# Designing a minibinder against a Kyrpidia methyltransferase

The target is a type 11 methyltransferase from Kyrpidia, or possibly one domain of it.

Target sequence: MGHRFHPDHMDRLLGEERRGVLPPDRILDLLAPNPADTVADIGAGPGYFTLPLAERTQGTVYAIDVEPRMLEVLQSRWPGGMPARVRPLVGAADDLPLPDGSVDRLLYSLVLHEVDALDEALQEARRVLRLNGRMVVIEWHPEATDQKGPPKQERLNPDRLAQQMMRCGLKVESLLDVSAFHYALVAAPQTHAR

The starting binder has 92 residues: MDYELPKPPGLSDEDFEELRAEVIENLEAAERWIRKYKDELTPEEKERIHRHVFKRQFYIVRRFGEDHGIDPEIYRAVLEQYADELKEILDE

A model of the two together, with the target as the first chain:
Amino acid sequence: MGHRFHPDHMDRLLGEERRGVLPPDRILDLLAPNPADTVADIGAGPGYFTLPLAERTQGTVYAIDVEPRMLEVLQSRWPGGMPARVRPLVGAADDLPLPDGSVDRLLYSLVLHEVDALDEALQEARRVLRLNGRMVVIEWHPEATDQKGPPKQERLNPDRLAQQMMRCGLKVESLLDVSAFHYALVAAPQTHAR
Amino acid sequence: MDYELPKPPGLSDEDFEELRAEVIENLEAAERWIRKYKDELTPEEKERIHRHVFKRQFYIVRRFGEDHGIDPEIYRAVLEQYADELKEILDE
Repeated sequence: MGHRFHPDHMDRLLGEERRGVLPPDRILDLLAPNPADTVADIGAGPGYFTLPLAERTQGTVYAIDVEPRMLEVLQSRWPGGMPARVRPLVGAADDLPLPDGSVDRLLYSLVLHEVDALDEALQEARRVLRLNGRMVVIEWHPEATDQKGPPKQERLNPDRLAQQMMRCGLKVESLLDVSAFHYALVAAPQTHAR
Repeated sequence: MDYELPKPPGLSDEDFEELRAEVIENLEAAERWIRKYKDELTPEEKERIHRHVFKRQFYIVRRFGEDHGIDPEIYRAVLEQYADELKEILDE
């Protein structure tokens, strides 16, 4: 289930309303990239998190989206031109165009509820994440009201999602609310994978 | 490249044009992205992007088919052909 590309929707994805509800710095503090880290923004869209991620690290910043038109929007939002270390890549979460063990920090913001092959996407997350890496997932609360997110039947239950992540070799270290409408899961590779 | 889709019998011109526009716009954007970035990609990245191009287009036609009673398999061969042509550009 993917959303159709729409220019008016891009303005809403980047607008002041989103910044007031889900400030980028709050999420990026959870992700906690180090200055030299390679980071990946999965489902990057028009770059709501990609742009501030690029301010947090001098390493490579991958911006991955299924929709190449989103990546065109993302590239256009850099006033002095996009830095070469920011790499937009066309790809899907269940078959990431990234090598094994290639990223220090993974961000999945409001994207996993759109993935048909969730187990495969979580296996890909485990594959690309370095053993000392960190992953943050942001998703819509299944029971939140008065919001503009996806239909409730498309939302991912946080406890079930955490269990799926653990079955794929990702240790879930915390589950917390990050807004009135969103939760976050913070995870890392299991250091004692069997 | 010049992208086209077959129109299935029984589908209205309006509904077909909606599908056709979405598929072709996505293919054209993928081509623009490939031409811009192909020299920065590893062979493994190119292979994954090749798989993605087909899978994304097939997803679009499958979702449309669920809404309109169209068997998406009628599009498989042409979408595979376009993905292969884009792979040739990736490999240039």

The site spans a target helix bearing P68, R69, E72 and Q75, a strand running from R87 to V90, and loops that include V66, D95 to P99 and D116. Binder helices 1 and 2 lie against it. All structures and binding outcomes here are computed, not measured.

Each mutant carries several swaps in the working design, the best binder so far, so no swap is tested alone.

## Mutant 1

Problem: Imagine the starting binder with R48I and R56P. How does its affinity compare?

Solution: Predicted affinity is far lower, so the starting binder remains the working design. Binder R48 forms salt bridges with target D95 and E124, and binder R56 with target E67. Neither replacement is charged, and proline probably disrupts helix 2. The mutant has no reliable placement, so its contacts are unknown.

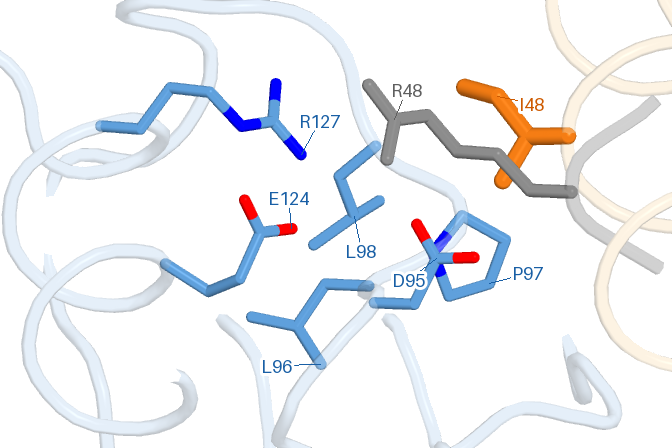
R48I near target D95, P97 and E124, with the mutant laid onto the earlier pose; the old side chain is gray, the new one orange and target residues blue. Each close-up shows one of several predicted models, with close polar atoms joined by dashes; only those that persist from model to model count as bonds in the text.

## Mutant 2

Problem: Claim: E40Y, I49T and Y59Q make a better binder. Agree or disagree?

Solution: Disagree; predicted binding is weaker, and the working design stays. Binder Y40 gains a backbone hydrogen bond to target R87, and Q59 a hydrogen bond to target D116. However, T49 only grazes target V90, and binder E22 loses its salt bridge to target R69. The new bonds apparently do not offset the losses.

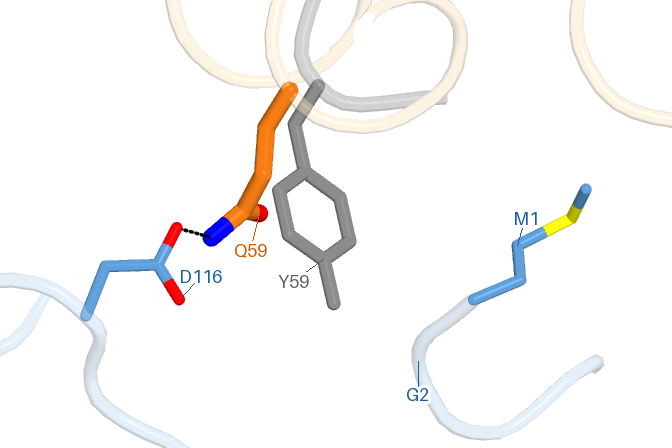
Y59Q beside target M1, G2 and D116.

## Mutant 3

Problem: E25K, R48I and R56Q: keep or toss?

Solution: Toss; predicted binding falls sharply, with no dependable bound structure. Binder E25 pairs with target R69, so lysine puts like charges together. The salt bridges of binder R48 and R56 are also removed, suggesting that charge pairing matters here.

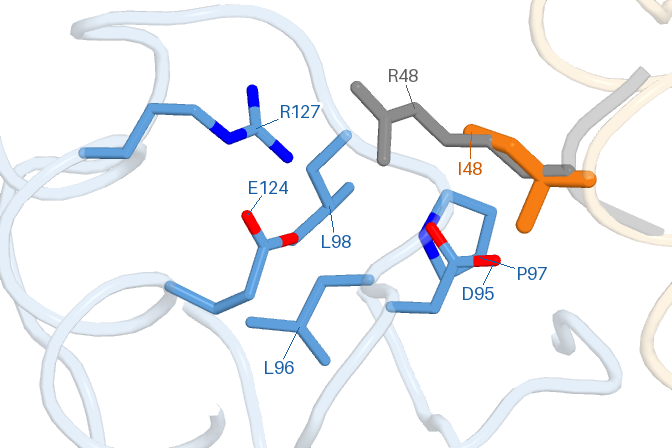
R48I with target D95, P97, E124 and R127.

## Mutant 4

Problem: How would affinity change with E25N, R48Y and H52I?

Solution: It is predicted to drop, so the swaps are discarded. Binder Y48 lies against target G91, D95 and P97 and bonds to the loop's backbone. But N25 gives up the salt bridge to target R69, and I52 trades histidine's hydrogen bond to the target V66 backbone, and its contact with V90, for contact with A92. Those losses may outweigh the ring's fit.

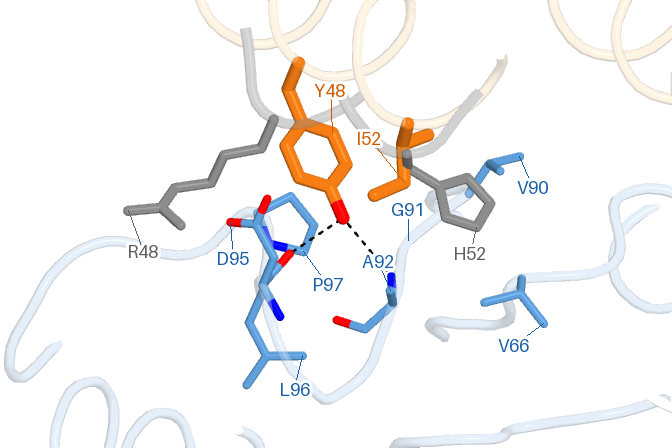
R48Y and H52I among target V66, V90, A92, D95 and P97.

## Mutant 5

Problem: Claim: A29P with E44Q improves binding. Agree or disagree?

Solution: Disagree; modelled binding is much worse, and neither swap stays. Binder P29 touches target P68 and R69 just as alanine does, while Q44 brushes target P99. Proline lacks the backbone NH a helix needs, so distortion of helix 1 could explain why binder E22 and W33 lose their bonds to target R69 and P88.

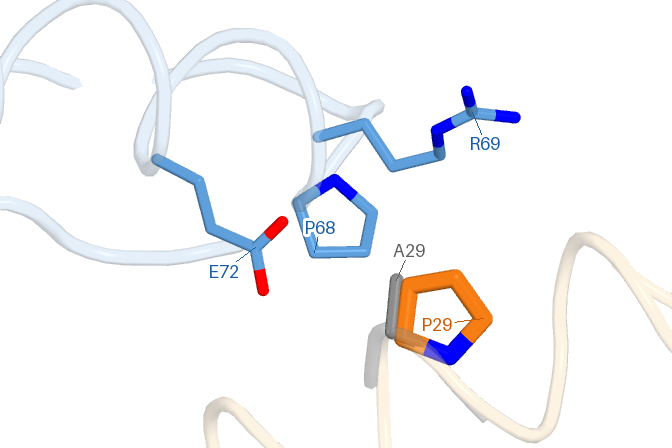
A29P facing target P68, R69 and E72.

## Mutant 6

Problem: N26S, R32E and Y37H: keep or toss?

Solution: Toss; predicted binding worsens. The shorter binder S26 loses asparagine's hydrogen bond to target E67, E32 reverses the charge that paired with target E72, and H37 loses tyrosine's bond to target Q75. Binder K36 takes over the E72 pairing, but the salt bridges to target R69 disappear.

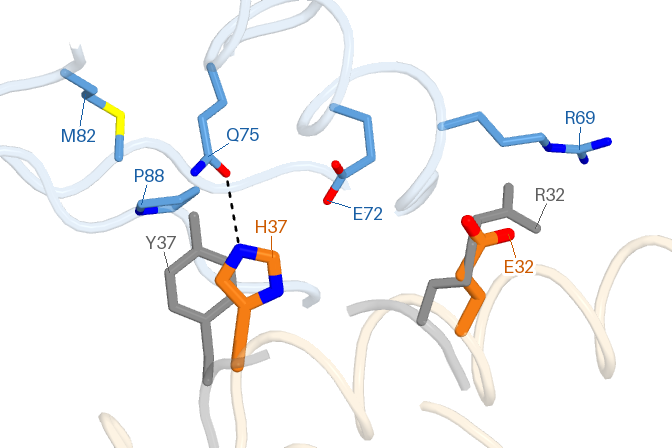
Y37H and R32E near target E72, Q75 and P88.

## Mutant 7

Problem: Imagine a version with E25Y and A29H. How does its affinity compare?

Solution: Computed affinity is far lower, with no trustworthy placement, and the working design stands. Tyrosine removes binder E25's salt bridge to target R69. Binder A29 sits against target P68 and R69, where a histidine ring probably has too little room.

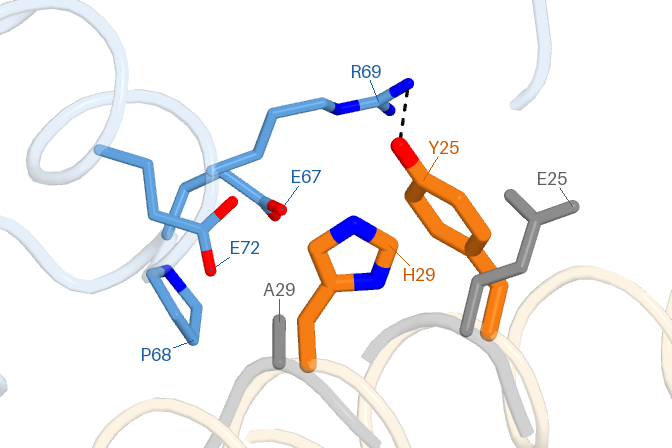
A29H and E25Y by target E67, P68, R69 and E72.

## Mutant 8

Problem: Claim: W33N, Y37V and R51H strengthen binding. Agree or disagree?

Solution: Disagree; predicted binding weakens, so they are dropped. Binder N33 hydrogen-bonds to the backbone of target P88 and V90, but offers less nonpolar surface than tryptophan. Binder V37 touches target L89 instead of Q75 and P88, and H51 loses arginine's salt bridge to target D95. Smaller side chains probably cover this surface less well.

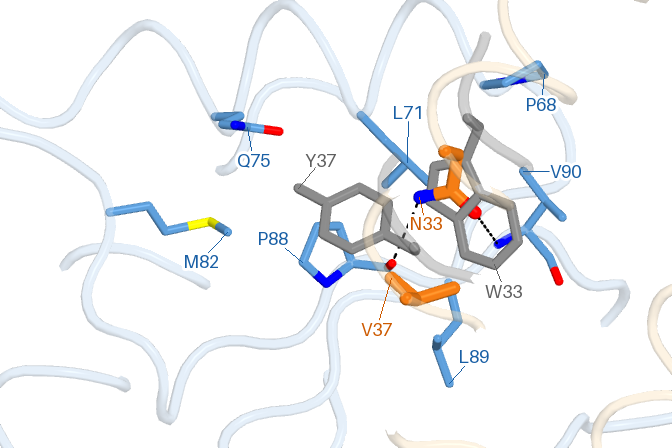
W33N and Y37V near target Q75, P88, L89 and V90.

## Mutant 9

Problem: A29R and Y59V: keep or toss?

Solution: Toss; predicted binding is much weaker, and the binder finds no convincing position. Binder Y59 only skims target D116, so suspicion falls on R29, which brings bulk and positive charge up against target P68 and R69.

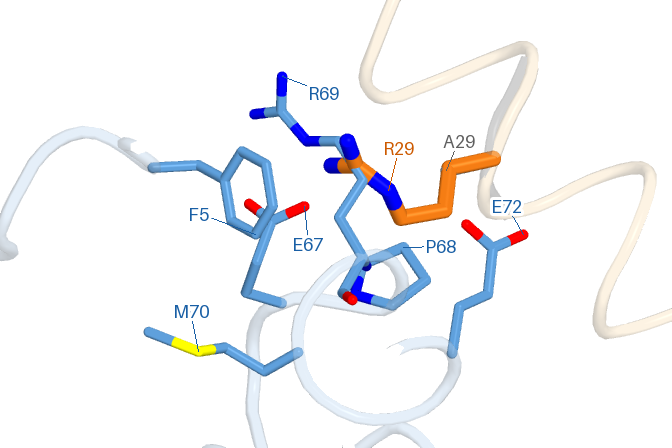
A29R near target P68 and R69, with the mutant laid onto the earlier pose.

## Mutant 10

Problem: What happens to affinity with L41M, E45D and R51L?

Solution: Predicted affinity drops steeply, leaving the working design unchanged. Binder positions 41 and 45 make slight contact at most, before or after. The clearest loss is binder R51's salt bridge to target D95, which leucine cannot form. Binder K36 also loses its hydrogen bond to target Q75.

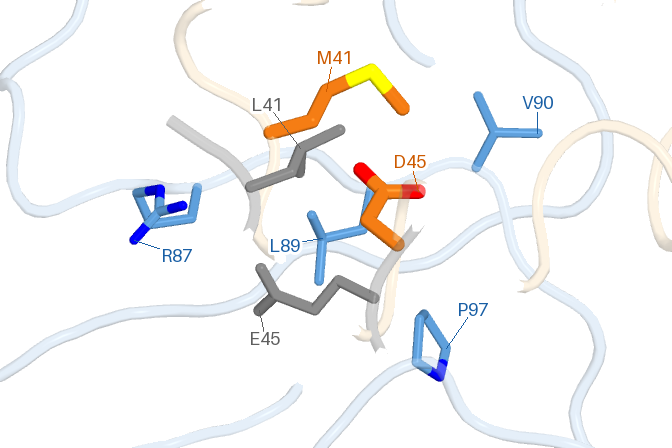
E45D and L41M near target R87, L89, V90 and P97.

## Mutant 11

Problem: Claim: Y37F with R48H makes a better binder. Agree or disagree?

Solution: Agree; predicted binding improves, and this becomes the working design. Binder F37 gives up the hydrogen bond to target Q75 but nestles against Q75, M82 and P88. Binder H48 gives up arginine's salt bridges, rests on target D95, L96 and P97, and bonds to the D95 backbone. It also avoids the like charge of target R127. Close fit seems able to replace charge pairing here.

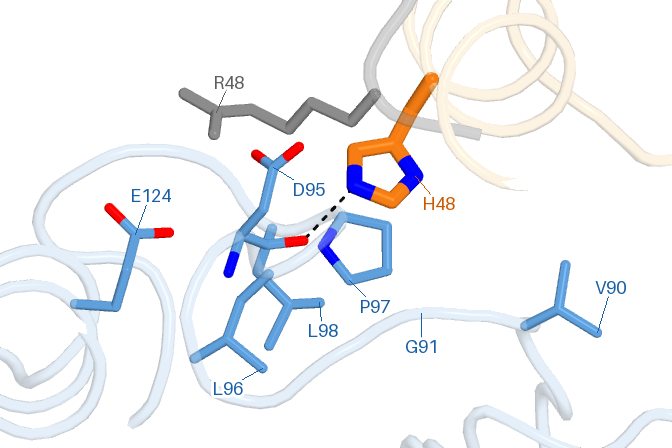
R48H with target D95, L96, P97 and E124.

## Mutant 12

Problem: A30L, W33M and F64H: keep or toss?

Solution: Keep; predicted binding improves, giving a new working design. Binder A30 hardly reaches target P68, whereas leucine meets both P68 and V90. Flexible M33 retains tryptophan's contact with target P88 and V90 and exchanges L89 for P68 and L71. Together they plausibly fill this nonpolar patch better, although binder H64 loses phenylalanine's contact with target M1.

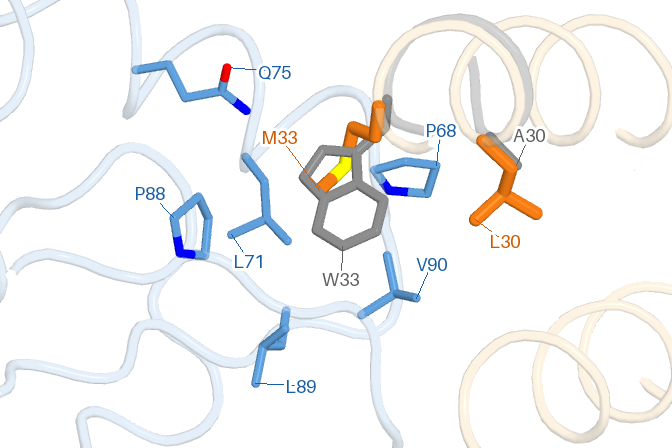
W33M and A30L among target P68, L71, P88 and V90.

## Mutant 13

Problem: Imagine adding E45Y, R51K and R63D. How does affinity compare?

Solution: It is predicted to be far lower, so none is kept. Binder Y45 gains contact with target V90 and P97 but loses glutamate's salt bridge to target R87. Binder K51 still pairs with target D95, while K55 shifts from D95 to D94. Binder D63 puts an acid where arginine approached target D116. Poorer charge matching is a likely cause.

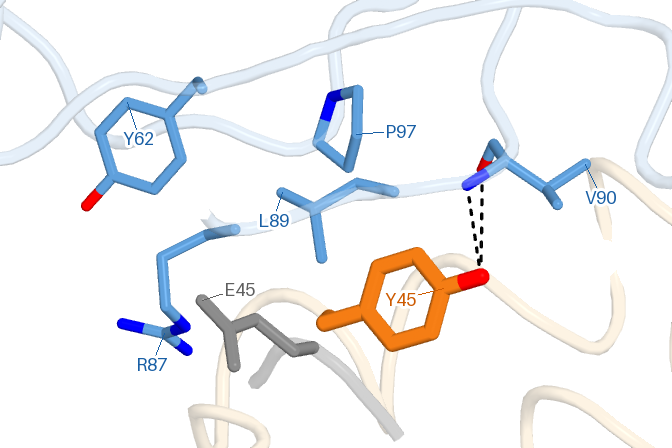
E45Y near target R87, L89, V90 and P97.

## Mutant 14

Problem: Claim: E25D, R32K and R56H improve binding. Agree or disagree?

Solution: Disagree; modelled binding is much worse, and the working design holds. Binder K32 keeps the salt bridge to target E72, and H56 still touches target V66. Binder D25 seems too short to pair with target R69 as glutamate does, though that hardly explains so large a drop.

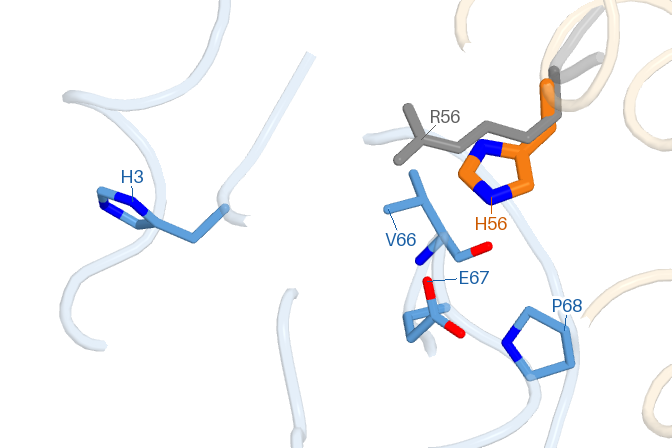
R56H beside target H3, V66, E67 and P68.

## Mutant 15

Problem: N26T, E44F and R63K: keep or toss?

Solution: Keep; predicted binding strengthens, and the working design takes all three. Binder T26 stays against target P68 and hydrogen-bonds to R69 instead of E67. Where binder E44 makes no lasting contact, phenylalanine covers target P97, L98 and P99, a nonpolar stretch suited to a ring. Binder K63 turns a glancing contact with target D116 into a salt bridge. Any of these could contribute.

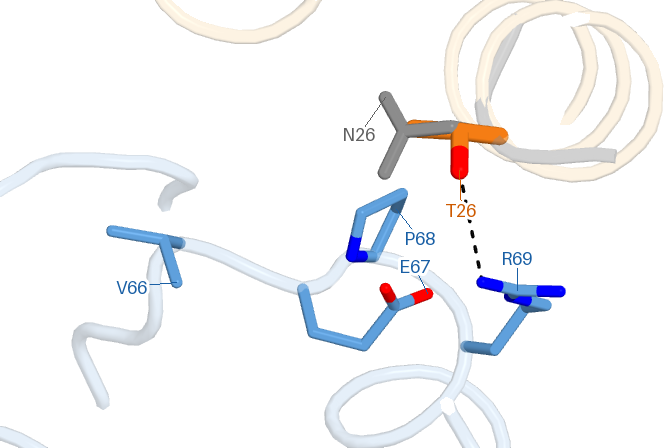
N26T beside target V66, E67, P68 and R69.

## Mutant 16

Problem: How would affinity change with T26W, F37Y and K55N?

Solution: Predicted affinity is roughly unchanged, so the working design stays. Binder W26 still touches target P68 and bonds to the V66 backbone instead of R69. Binder Y37 loses target M82 and P88, and N55 loses the salt bridge to target D95. Gains elsewhere, including a hydrogen bond from binder Y59 to target D116, may compensate.

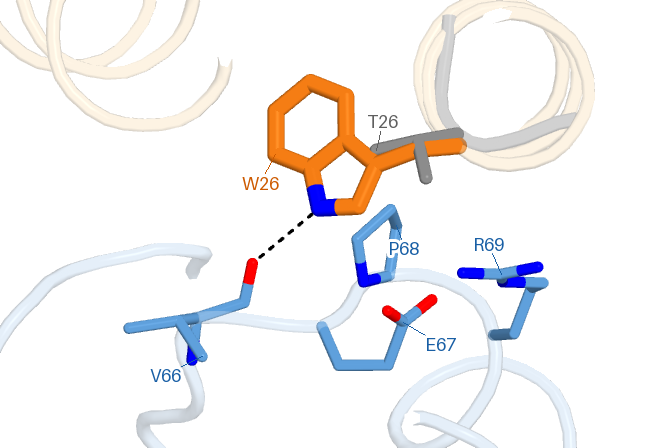
T26W with target V66, E67, P68 and R69.

## Mutant 17

Problem: Claim: A29Q, F44Q and E45P make a better binder. Agree or disagree?

Solution: Disagree; predicted binding is far weaker, with no reliable bound arrangement, and the swaps are rejected. Binder Q29 probably crowds target P68 and R69, and Q44 removes the ring covering target P97 to P99. Binder P45 cannot pair with target R87 and may distort helix 2.

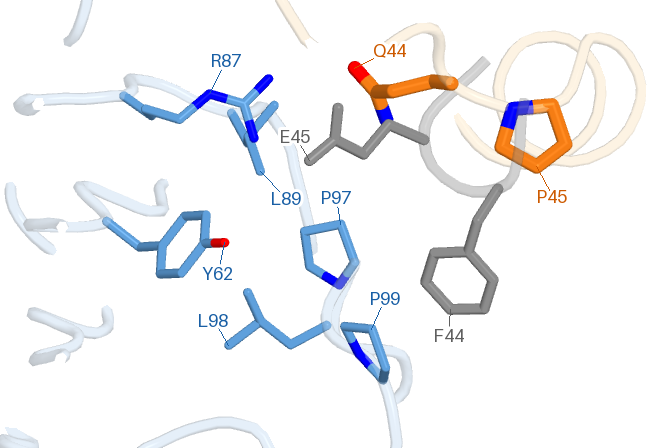
F44Q and E45P near target R87, L89, P97 and P99, with the mutant laid onto the earlier pose.

## What this target wants

The best design is mutant 15, which carries N26T, A30L, W33M, Y37F, E44F, R48H, R63K and F64H. It is predicted to bind far better than the starting binder, with a confidently modelled interface.

Final sequence: MDYELPKPPGLSDEDFEELRAEVIETLEALERMIRKFKDELTPFEKEHIHRHVFKRQFYIVRKHGEDHGIDPEIYRAVLEQYADELKEILDE

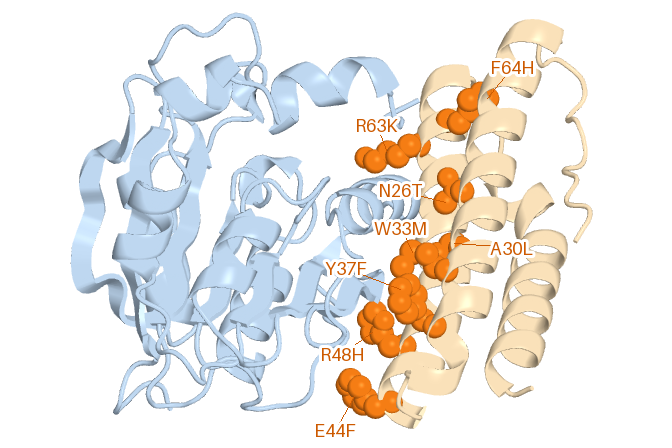
The final complex, with the target pale blue, the binder pale orange and side chains that differ from the start as orange spheres.

The predictions favor a closely fitted, largely nonpolar center. Binder L30, M33 and F37 cover target P68, L71, M82, P88 and V90, while binder F44 covers target P97 to P99. Histidines at binder positions 48 and 52 combine close contact with hydrogen bonds to the backbone of target D95 and V66. Binder position 26 appears more tolerant, accepting threonine or tryptophan against target P68.

Around this center, they favor matched charges: binder glutamates at 22 and 25 for target R69 and at 45 for target R87, and basic binder residues at 32, 51 and 63 for target E72, D95 and D116.

Although no swap is isolated, the predictions argue against enlarging binder A29, shortening or replacing binder E25, reversing paired charges and putting proline in either contact helix. Extra hydrogen bonds are a poor guide when they come at the cost of nonpolar coverage or established salt bridges.